# Antibody Fv substitutions against Mahella Prp

The target was the ribosomal processing cysteine protease Prp from Mahella, possibly a single domain of it. The site spanned strands, loops and part of a helix, mixing acidic and hydrophobic side chains.

Target sequence: MISVKFYKAENGSIKGFSIEGHANYGDEGGDIVCAAVSMVAQTTALSLQELLNIPIQLEMDKGNMICFLPDEYGRTQDDAQLLLRAMELGLKNIEQGYKGNIRIIEEGV

Starting Fv: VH: QVQLQQPGTELVKPGASVKLSCKASGYTSTLYSFHWVKQRPGQGLEWIGHIIVEFDRANYNEKFKRMATLTVDKSSSTAYMQLSSLTSEDSAVYYCARQHLRRLNYIEYWGQGTSVTVSS VL: EIQMTQTTSSLSASLGDRVTISCRASQDIRKYLNWYQQKPDGTVKLLIYYANNLYSGVPSRFSGSGSGTDYSLTISNLEQEDIATYFCQQSNSSRRTFGGGTKLEIK

Backbone model:
């Protein structure tokens, strides 16, 4: 089971996300979910960092991930939220197709 | 104010193990990591590893993988480092320090360190 | 693994001087570079993060600069309390590394 958390402010803006766990190895559905989640999450983090030049907090180790935006990062705020909402949308779509392999949680911050 | 409490000294025999503690006060969030840093007398700081409380997962400097084990007790906000098969080269001050995961990748608060002496 | 080099291990200066401590990374660390101060009693504190951001409560006579592989810490108007060893540390990767340290002494 892959656990995905989106950390949101009271106004609904996404402040960060975390990815914990891994799908069951040897299950074809599990391998597909692991690959899809990794690609979506890493592409989002890379885009924030390289395309928007945001100094993100990023920890990655063996498929686990924590990513946070800084408190202030200028006028790229709308673009960063679009990327993060796109990530959330894509992962929710994966969750619908692979229930039991991925769980998406919102957490207030 | 966040404070990290470490015991002041530990005396150990060669070949033995020691478990160092680092208690954080005043916080219950899992959005922190604990770092461990070694400093031998007259030498620089050497990063051993960190443990991310949210994941309960450690990442190690390769030099220390065979001797160091990092754990955390979320309920008591206490991080632990077990050092095994100690030699005199392991006599050092061991700092614990804490990083806030919602901020840029810097280590914010440092404990006072535990002085470990390995002697027969 | 990213190696951090502080070529000056010891530096001596007078009160009121301006000093600069250098730090070089073995690869681009994208400004993920922090500076720490260790007092003679062993106390360690964060000074500068992300190359040039002053940590809260740190005197404004401290500043950081650099990008890519080359970074520096500058102390203007040196004071007695600045006697310490200064370490750079990269956080571009999950596996952190420290520079060897630069011990600052006052003449």
């Amino acid at each position: 089971m892959i656990s995905v958390k989106f950390y949101k402010a009271e106004n609904g803006s996404i402040k960060g996300f975390s990815i914990e766990g891994h799908a069951n190895y040897g299950d074809e559905g599990g391998d597909i979910v692991c690959a899809a989640v990794s690609m979506v999450a890493q592409t989002t983090a890379l885009s924030l960092q390289e395309l928007l030049n945001i100094p993100i907090q990023l920890e990655m180790d063996k498929g686990n991930m924590i990513c946070f935006l800084p408190d202030e990062y200028g006028r790229t705020q709308d673009d960063a939220q679009l990327l993060l909402r796109a990530m959330e949308l894509g992962l929710k779509n994966i969750e619908q197709g692979y229930k039991g392999n991925i769980r998406i949680i919102e957490e207030g911050v | 104010q966040v404070q990290l409490q470490q015991p002041g000294t530990e005396l150990v025999k060669p070949g033995a193990s020691v478990k160092l503690s680092c208690k954080a006060s005043g916080y219950t969030s899992t959005l922190y990591s604990f770092h461990w840093v070694k400093q031998r007398p007259g030498q620089g700081l050497e990063w051993i590893g960190h443990i991310i409380v949210e994941f309960d997962r450690a990442n190690y400097n390769e030099k220390f993988k065979r001797m160091a084990t990092l754990t955390v007790d979320k309920s008591s906000s206490t991080a632990y480092m077990q050092l095994s098969s100690l030699t005199s080269e392991d006599s050092a001050v061991y700092y614990c320090a804490r990083q806030h995961l919602r901020r840029l990748n810097y280590i914010e608060y440092w404990g006072q360190g535990t002085s470990v002496t390995v002697s027969s | 693994e990213i190696q951090m080099t502080q070529t000056t291990s010891s530096l001596s200066a007078s009160l009121g001087d301006r000093v600069t401590i250098s730090c070089r990374a073995s690869q681009d660390i994208r400004k993920y570079l922090n500076w720490y101060q260790q007092k003679p009693d062993g106390t360690v504190k964060l000074l500068i993060y992300y190359a040039n951001n002053l940590y809260s409560g740190v005197p404004s006579r401290f500043s950081g600069s650099g990008s890519g592989t080359d970074y520096s810490l500058t102390i203007s108007n040196l004071e007695q309390e600045d006697i310490a060893t200064y370490f750079c540390q990269q956080s571009n990767s999950s596996r952190r590394t420290f520079g060897g340290g630069t011990k600052l002494e006052i003449k």

Nothing was tested at the bench; all structures and binding effects were computed. Numbering is sequential along each chain. Antibody residues are marked VH or VL, and unmarked residues belong to Prp. Each mutant was built on the running best and compared with it.

## Around Pro55 and the strands

The first mutant changed VH leucine 104 to serine and VL arginine 30 to asparagine. The leucine had rested on Pro55, while the arginine hydrogen-bonded to Gln49 and formed a salt bridge with Glu50. This mutant was predicted to bind worse. The serine only grazed Gln57 and the asparagine Glu50, suggesting a cost from lost packing, lost charge pairing or both.

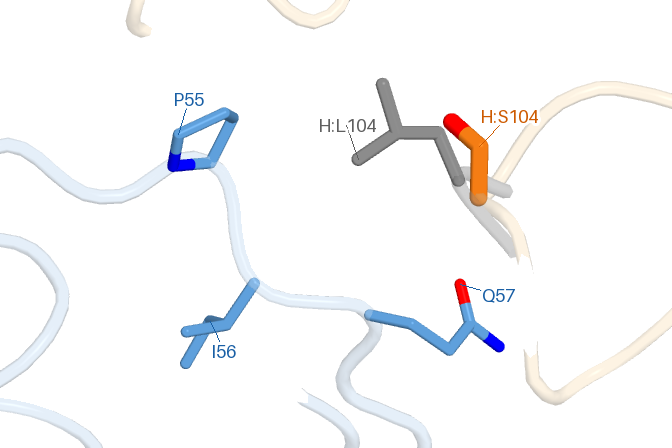
VH leucine 104 to serine near Pro55 and Gln57, with the old side chain gray, the new one orange and target residues blue. Dashes in these pictures mark polar contacts in a single prediction; the discussion ignores those that don't recur across predictions.

Next came VH asparagine 59 to tyrosine and VL tyrosine 32 to histidine. The asparagine had scarcely reached Asp61; the VL tyrosine had hydrogen-bonded to Gln49 and the Ile56 backbone. Predicted to bind better, this became the running best. VH Tyr59 lay against Glu59 and hydrogen-bonded to Asn64, and VL His32 met Pro55. The added contacts may have outweighed the lost bonds.

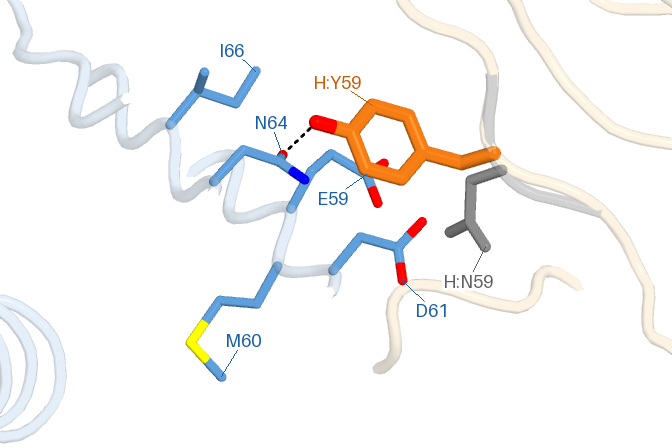
VH asparagine 59 to tyrosine near Glu59 and Asn64, with the old binder overlaid on the new pose.

VH glutamate 54 to phenylalanine and VH glutamine 99 to tyrosine replaced hydrogen-bond partners of Tyr7 and Gln57, respectively. The mutant was predicted to bind much worse. The Fv shifted, placing the phenylalanine against Gln57 and Phe68 and bonding the tyrosine to Glu107. Perhaps the earlier pose could not accommodate both rings.

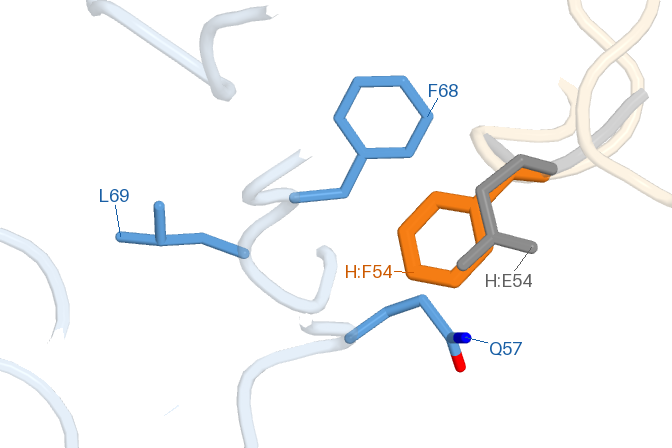
VH glutamate 54 to phenylalanine near Gln57 and Phe68, with the old binder overlaid on the new pose.

VH asparagine 105 to aspartate altered a residue lying on Gln57, and VL arginine 30 to valine one bonded to Gln49. Together they gave an Fv predicted to bind far worse. The aspartate still touched Gln57, but the valine had no lasting contact. A more negative binder probably suited this acidic site poorly.

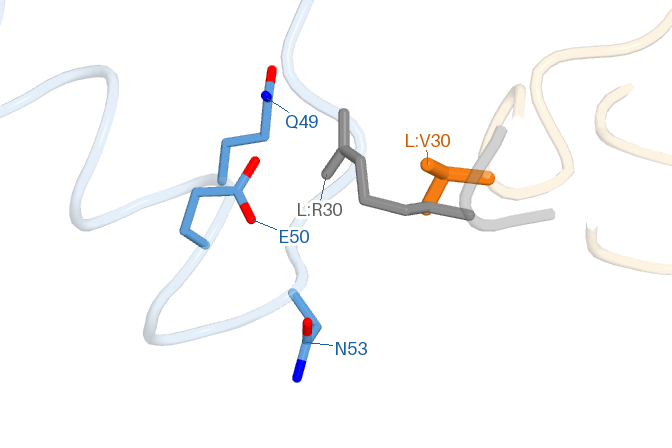
VL arginine 30 to valine near Gln49 and Glu50.

Another mutant combined VH arginine 103 to tyrosine with VL tyrosine 50 to arginine. The old VH residue's backbone had bonded to Gln57, and the old VL ring had covered Pro55. It was predicted to bind much worse, and no reliable pose emerged to explain why.

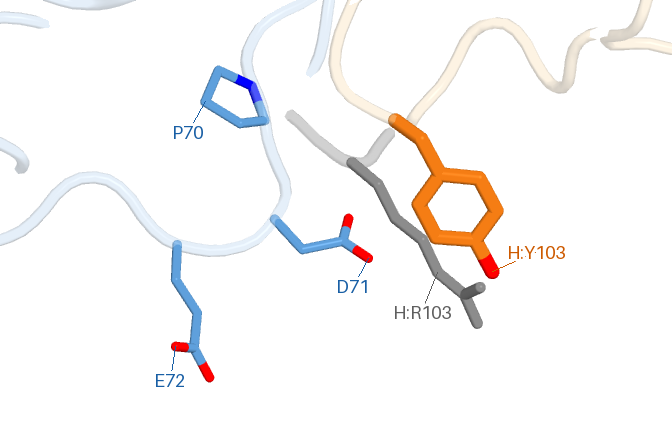
VH arginine 103 to tyrosine near Pro70, Asp71 and Glu72.

VH arginine 57 to tyrosine accompanied VL histidine 32 to arginine. The original arginine had paired with Glu20 and touched Asn64; the histidine had touched Pro55. The result was predicted to bind worse. The tyrosine hydrogen-bonded to Asp61 and the new arginine to the Ile54 backbone, possibly too little to offset the lost salt bridge and a lost VH backbone bond to Gln57.

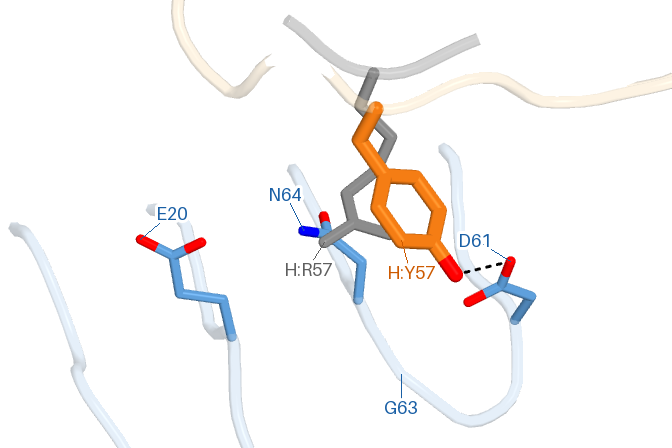
VH arginine 57 to tyrosine near Glu20, Asp61 and Asn64.

## The Phe68 and Val109 patch

VH leucine 31 to serine was paired with VH tyrosine 59 to aspartate. The leucine had sat on Phe68 and Val109, the tyrosine against Glu59 and Asn64. This Fv was predicted to bind far worse and could not be placed reliably. Lost hydrophobic contact and repulsion from Glu59 were plausible causes.

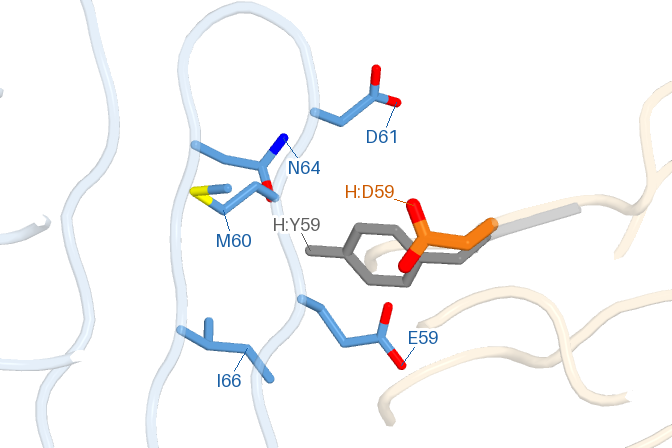
VH tyrosine 59 to aspartate near Glu59 and Asp61, with the mutant overlaid on the earlier pose.

VH leucine 31 to glutamate changed the same patch contact, alongside VH arginine 102 to tryptophan. That arginine had held Asp71 by a salt bridge and a backbone bond, close to the like-charged Lys15. The mutant was predicted to bind much worse. Although the tryptophan covered Tyr7, Lys15, Phe68 and Val109, the glutamate only brushed Val109, its charge likely ill-suited to the patch.

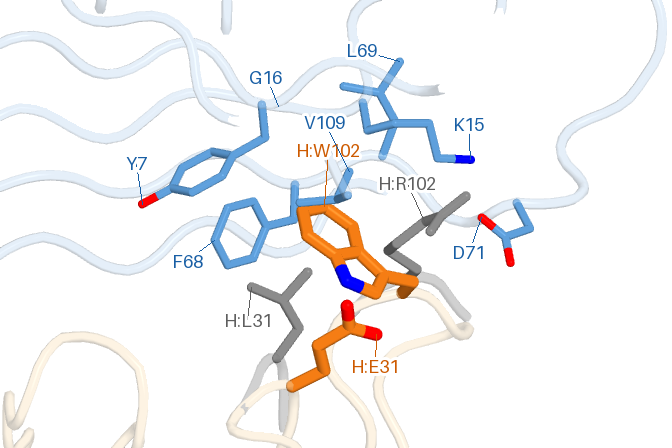
VH arginine 102 to tryptophan and VH leucine 31 to glutamate near Phe68 and Val109.

The same contacts were at stake in VH leucine 31 to glycine with VH arginine 102 to methionine. This mutant, too, was predicted to bind far worse. Methionine reached Tyr7, Phe68 and Val109, but glycine made no stable contact, and backbone bonds to Asp71 and Gln57 disappeared. The new packing apparently could not compensate.

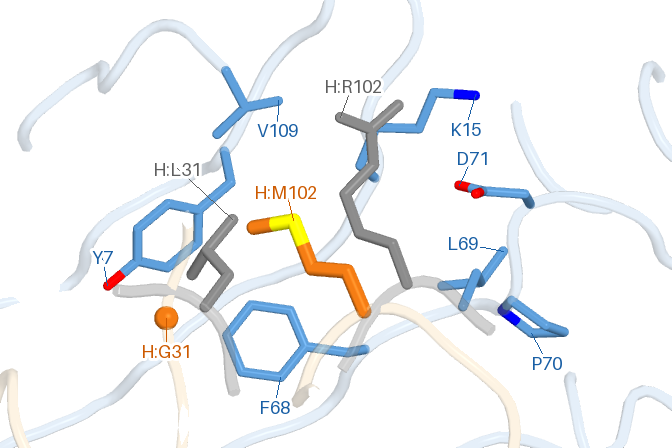
VH arginine 102 to methionine and VH leucine 31 to glycine near Tyr7, Phe68 and Val109.

## Gln57 and its surroundings

VH arginine 103 to lysine and VL histidine 32 to valine involved a backbone bond to Gln57 and a contact with Pro55, respectively. The mutant was predicted to bind better and became the running best. Lysine kept the bond, while valine had no consistent partner, so the contacts did not explain the gain.

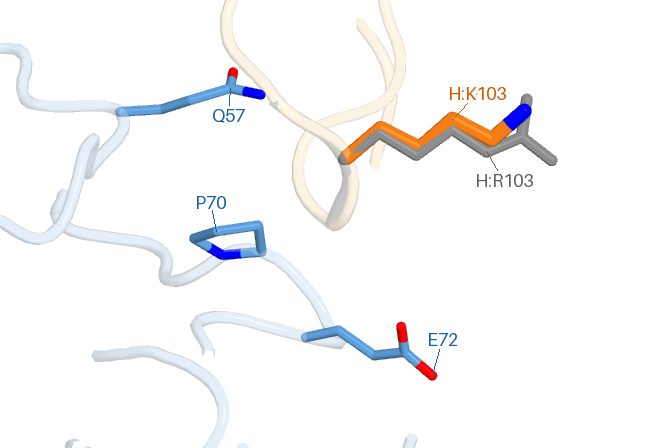
VH arginine 103 to lysine near Gln57, Pro70 and Glu72.

VH tyrosine 59 to tryptophan replaced the partner of Glu59 and Asn64, while VH asparagine 105 to arginine replaced a neighbor of Gln57. The Fv was predicted to bind much worse. Tryptophan touched Glu59 and Ile66 without bonding to Asn64; arginine stayed on Gln57, which lost two bonds to the VH backbone. Extra bulk may have displaced CDR-H3.

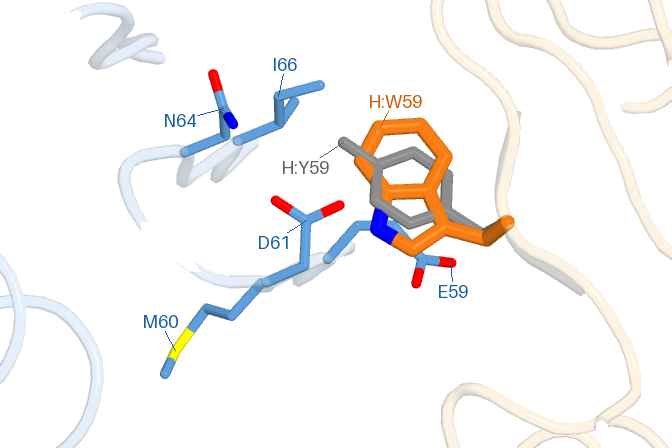
VH tyrosine 59 to tryptophan near Glu59, Asn64 and Ile66.

## The helix contact and Glu59

VH leucine 104 to glycine came with VL arginine 30 to lysine. The leucine had spanned Pro55 and Pro70, the arginine Gln49 and Glu50. This combination was predicted to bind worse. Lysine retained only the Glu50 salt bridge, and glycine hardly touched Prp. Two backbone bonds to Gln57 also vanished, perhaps because glycine loosened the loop.

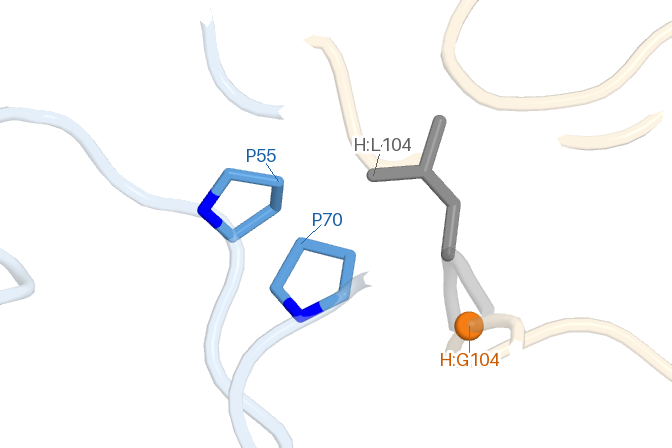
VH leucine 104 to glycine near Pro55 and Pro70.

VH arginine 57 to histidine and VL arginine 30 to tyrosine exchanged the salt-bridge partners of Glu20 and Glu50. The mutant was predicted to bind worse. Histidine bonded to Asp61 and touched Asn64, while tyrosine found no steady partner. Losing the charge pairs was the likely cost.

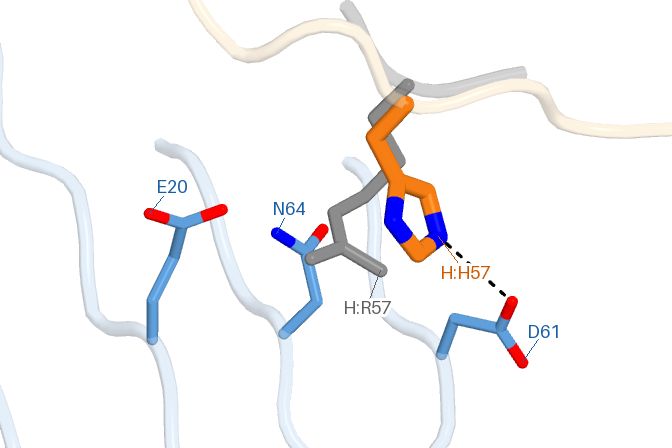
VH arginine 57 to histidine near Glu20, Asp61 and Asn64.

VL tyrosine 50 to arginine was then tried with VL serine 94 to glycine. The tyrosine had lain on Pro55, and the serine had hydrogen-bonded to Glu59. This Fv was predicted to bind far worse. Both replacements merely skimmed the surface, suggesting that the ring, the serine hydroxyl or both mattered.

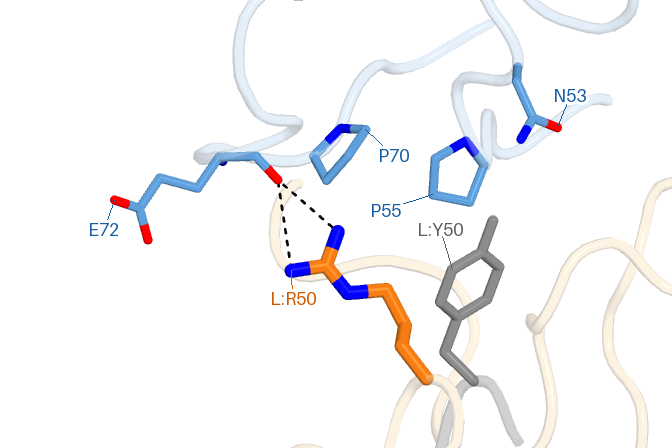
VL tyrosine 50 to arginine near Pro55 and Glu72.

VH histidine 50 to tyrosine changed another hydrogen-bond partner of Glu59, and VL tyrosine 50 to glycine changed the ring on Pro55. The pair yielded a mutant predicted to bind much worse. The new tyrosine bonded to Gln57 and Glu59, but glycine lost Pro55, and three VH backbone bonds to Gln57 broke. Those losses probably dominated.

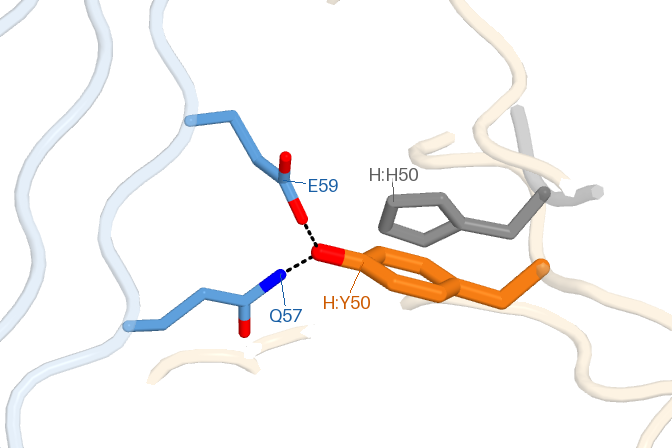
VH histidine 50 to tyrosine near Gln57 and Glu59.

## The Pro70 to Glu72 loop

VH arginine 102 to leucine was combined with VH leucine 104 to phenylalanine. The arginine had contacted Asp71 and Val109 near Lys15; the old leucine had touched Pro55 and Pro70. Predicted to bind better, the mutant became the running best. VH Leu102 lay on Phe68 and Val109 and kept the backbone bond to Asp71, while VH Phe104 covered both prolines and Glu72. Broader packing and less repulsion from Lys15 may have outweighed the lost salt bridge.

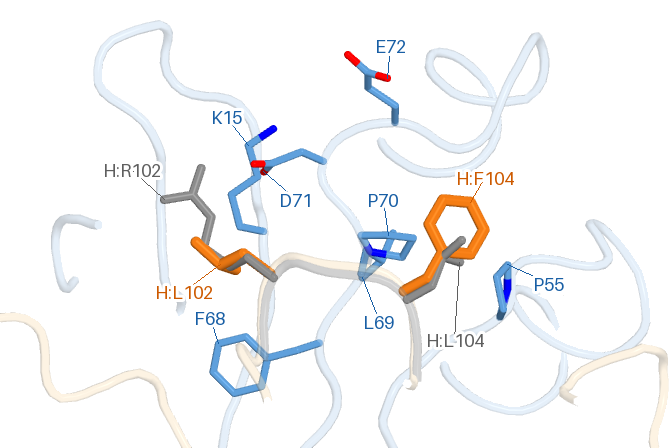
VH arginine 102 to leucine and VH leucine 104 to phenylalanine near Pro55, Phe68 and Pro70.

## The whole interface

That mutant was the overall best, predicted to bind far better than the start. It carried VH Tyr59, VH Leu102, VH Lys103, VH Phe104 and VL Val32.

Final Fv: VH: QVQLQQPGTELVKPGASVKLSCKASGYTSTLYSFHWVKQRPGQGLEWIGHIIVEFDRAYYNEKFKRMATLTVDKSSSTAYMQLSSLTSEDSAVYYCARQHLLKFNYIEYWGQGTSVTVSS VL: EIQMTQTTSSLSASLGDRVTISCRASQDIRKVLNWYQQKPDGTVKLLIYYANNLYSGVPSRFSGSGSGTDYSLTISNLEQEDIATYFCQQSNSSRRTFGGGTKLEIK

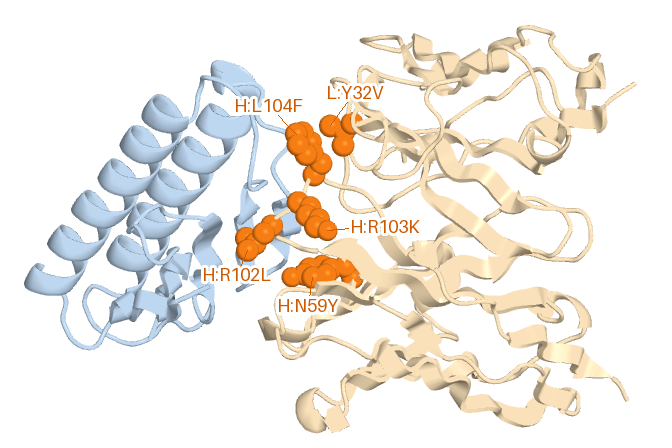
The final complex, with Prp pale blue, the Fv pale orange and side chains differing from the start as orange spheres.

Substitutions always came in pairs, so preferences at single positions remained inferences. The predictions favored leucines at VH 31 and VH 102 over Phe68 and Val109, and aromatic rings at VH 104 and VL 50 against Pro55. They favored tyrosine at VH 59, which both packed and hydrogen-bonded, and arginines at VL 30 and VH 57, although the latter finally bonded to Asn64 rather than Glu20. The best model surrounded Glu59 with polar or positive partners (VH His50, VL Ser94 and VL Arg96) and held Gln57 with VH Gln99 and the CDR-H3 backbone.

The predictions disfavored trimming hydrophobic contacts to glycine or serine, adding acidic side chains, and introducing bulk that shifted the pose or cost backbone bonds to Gln57.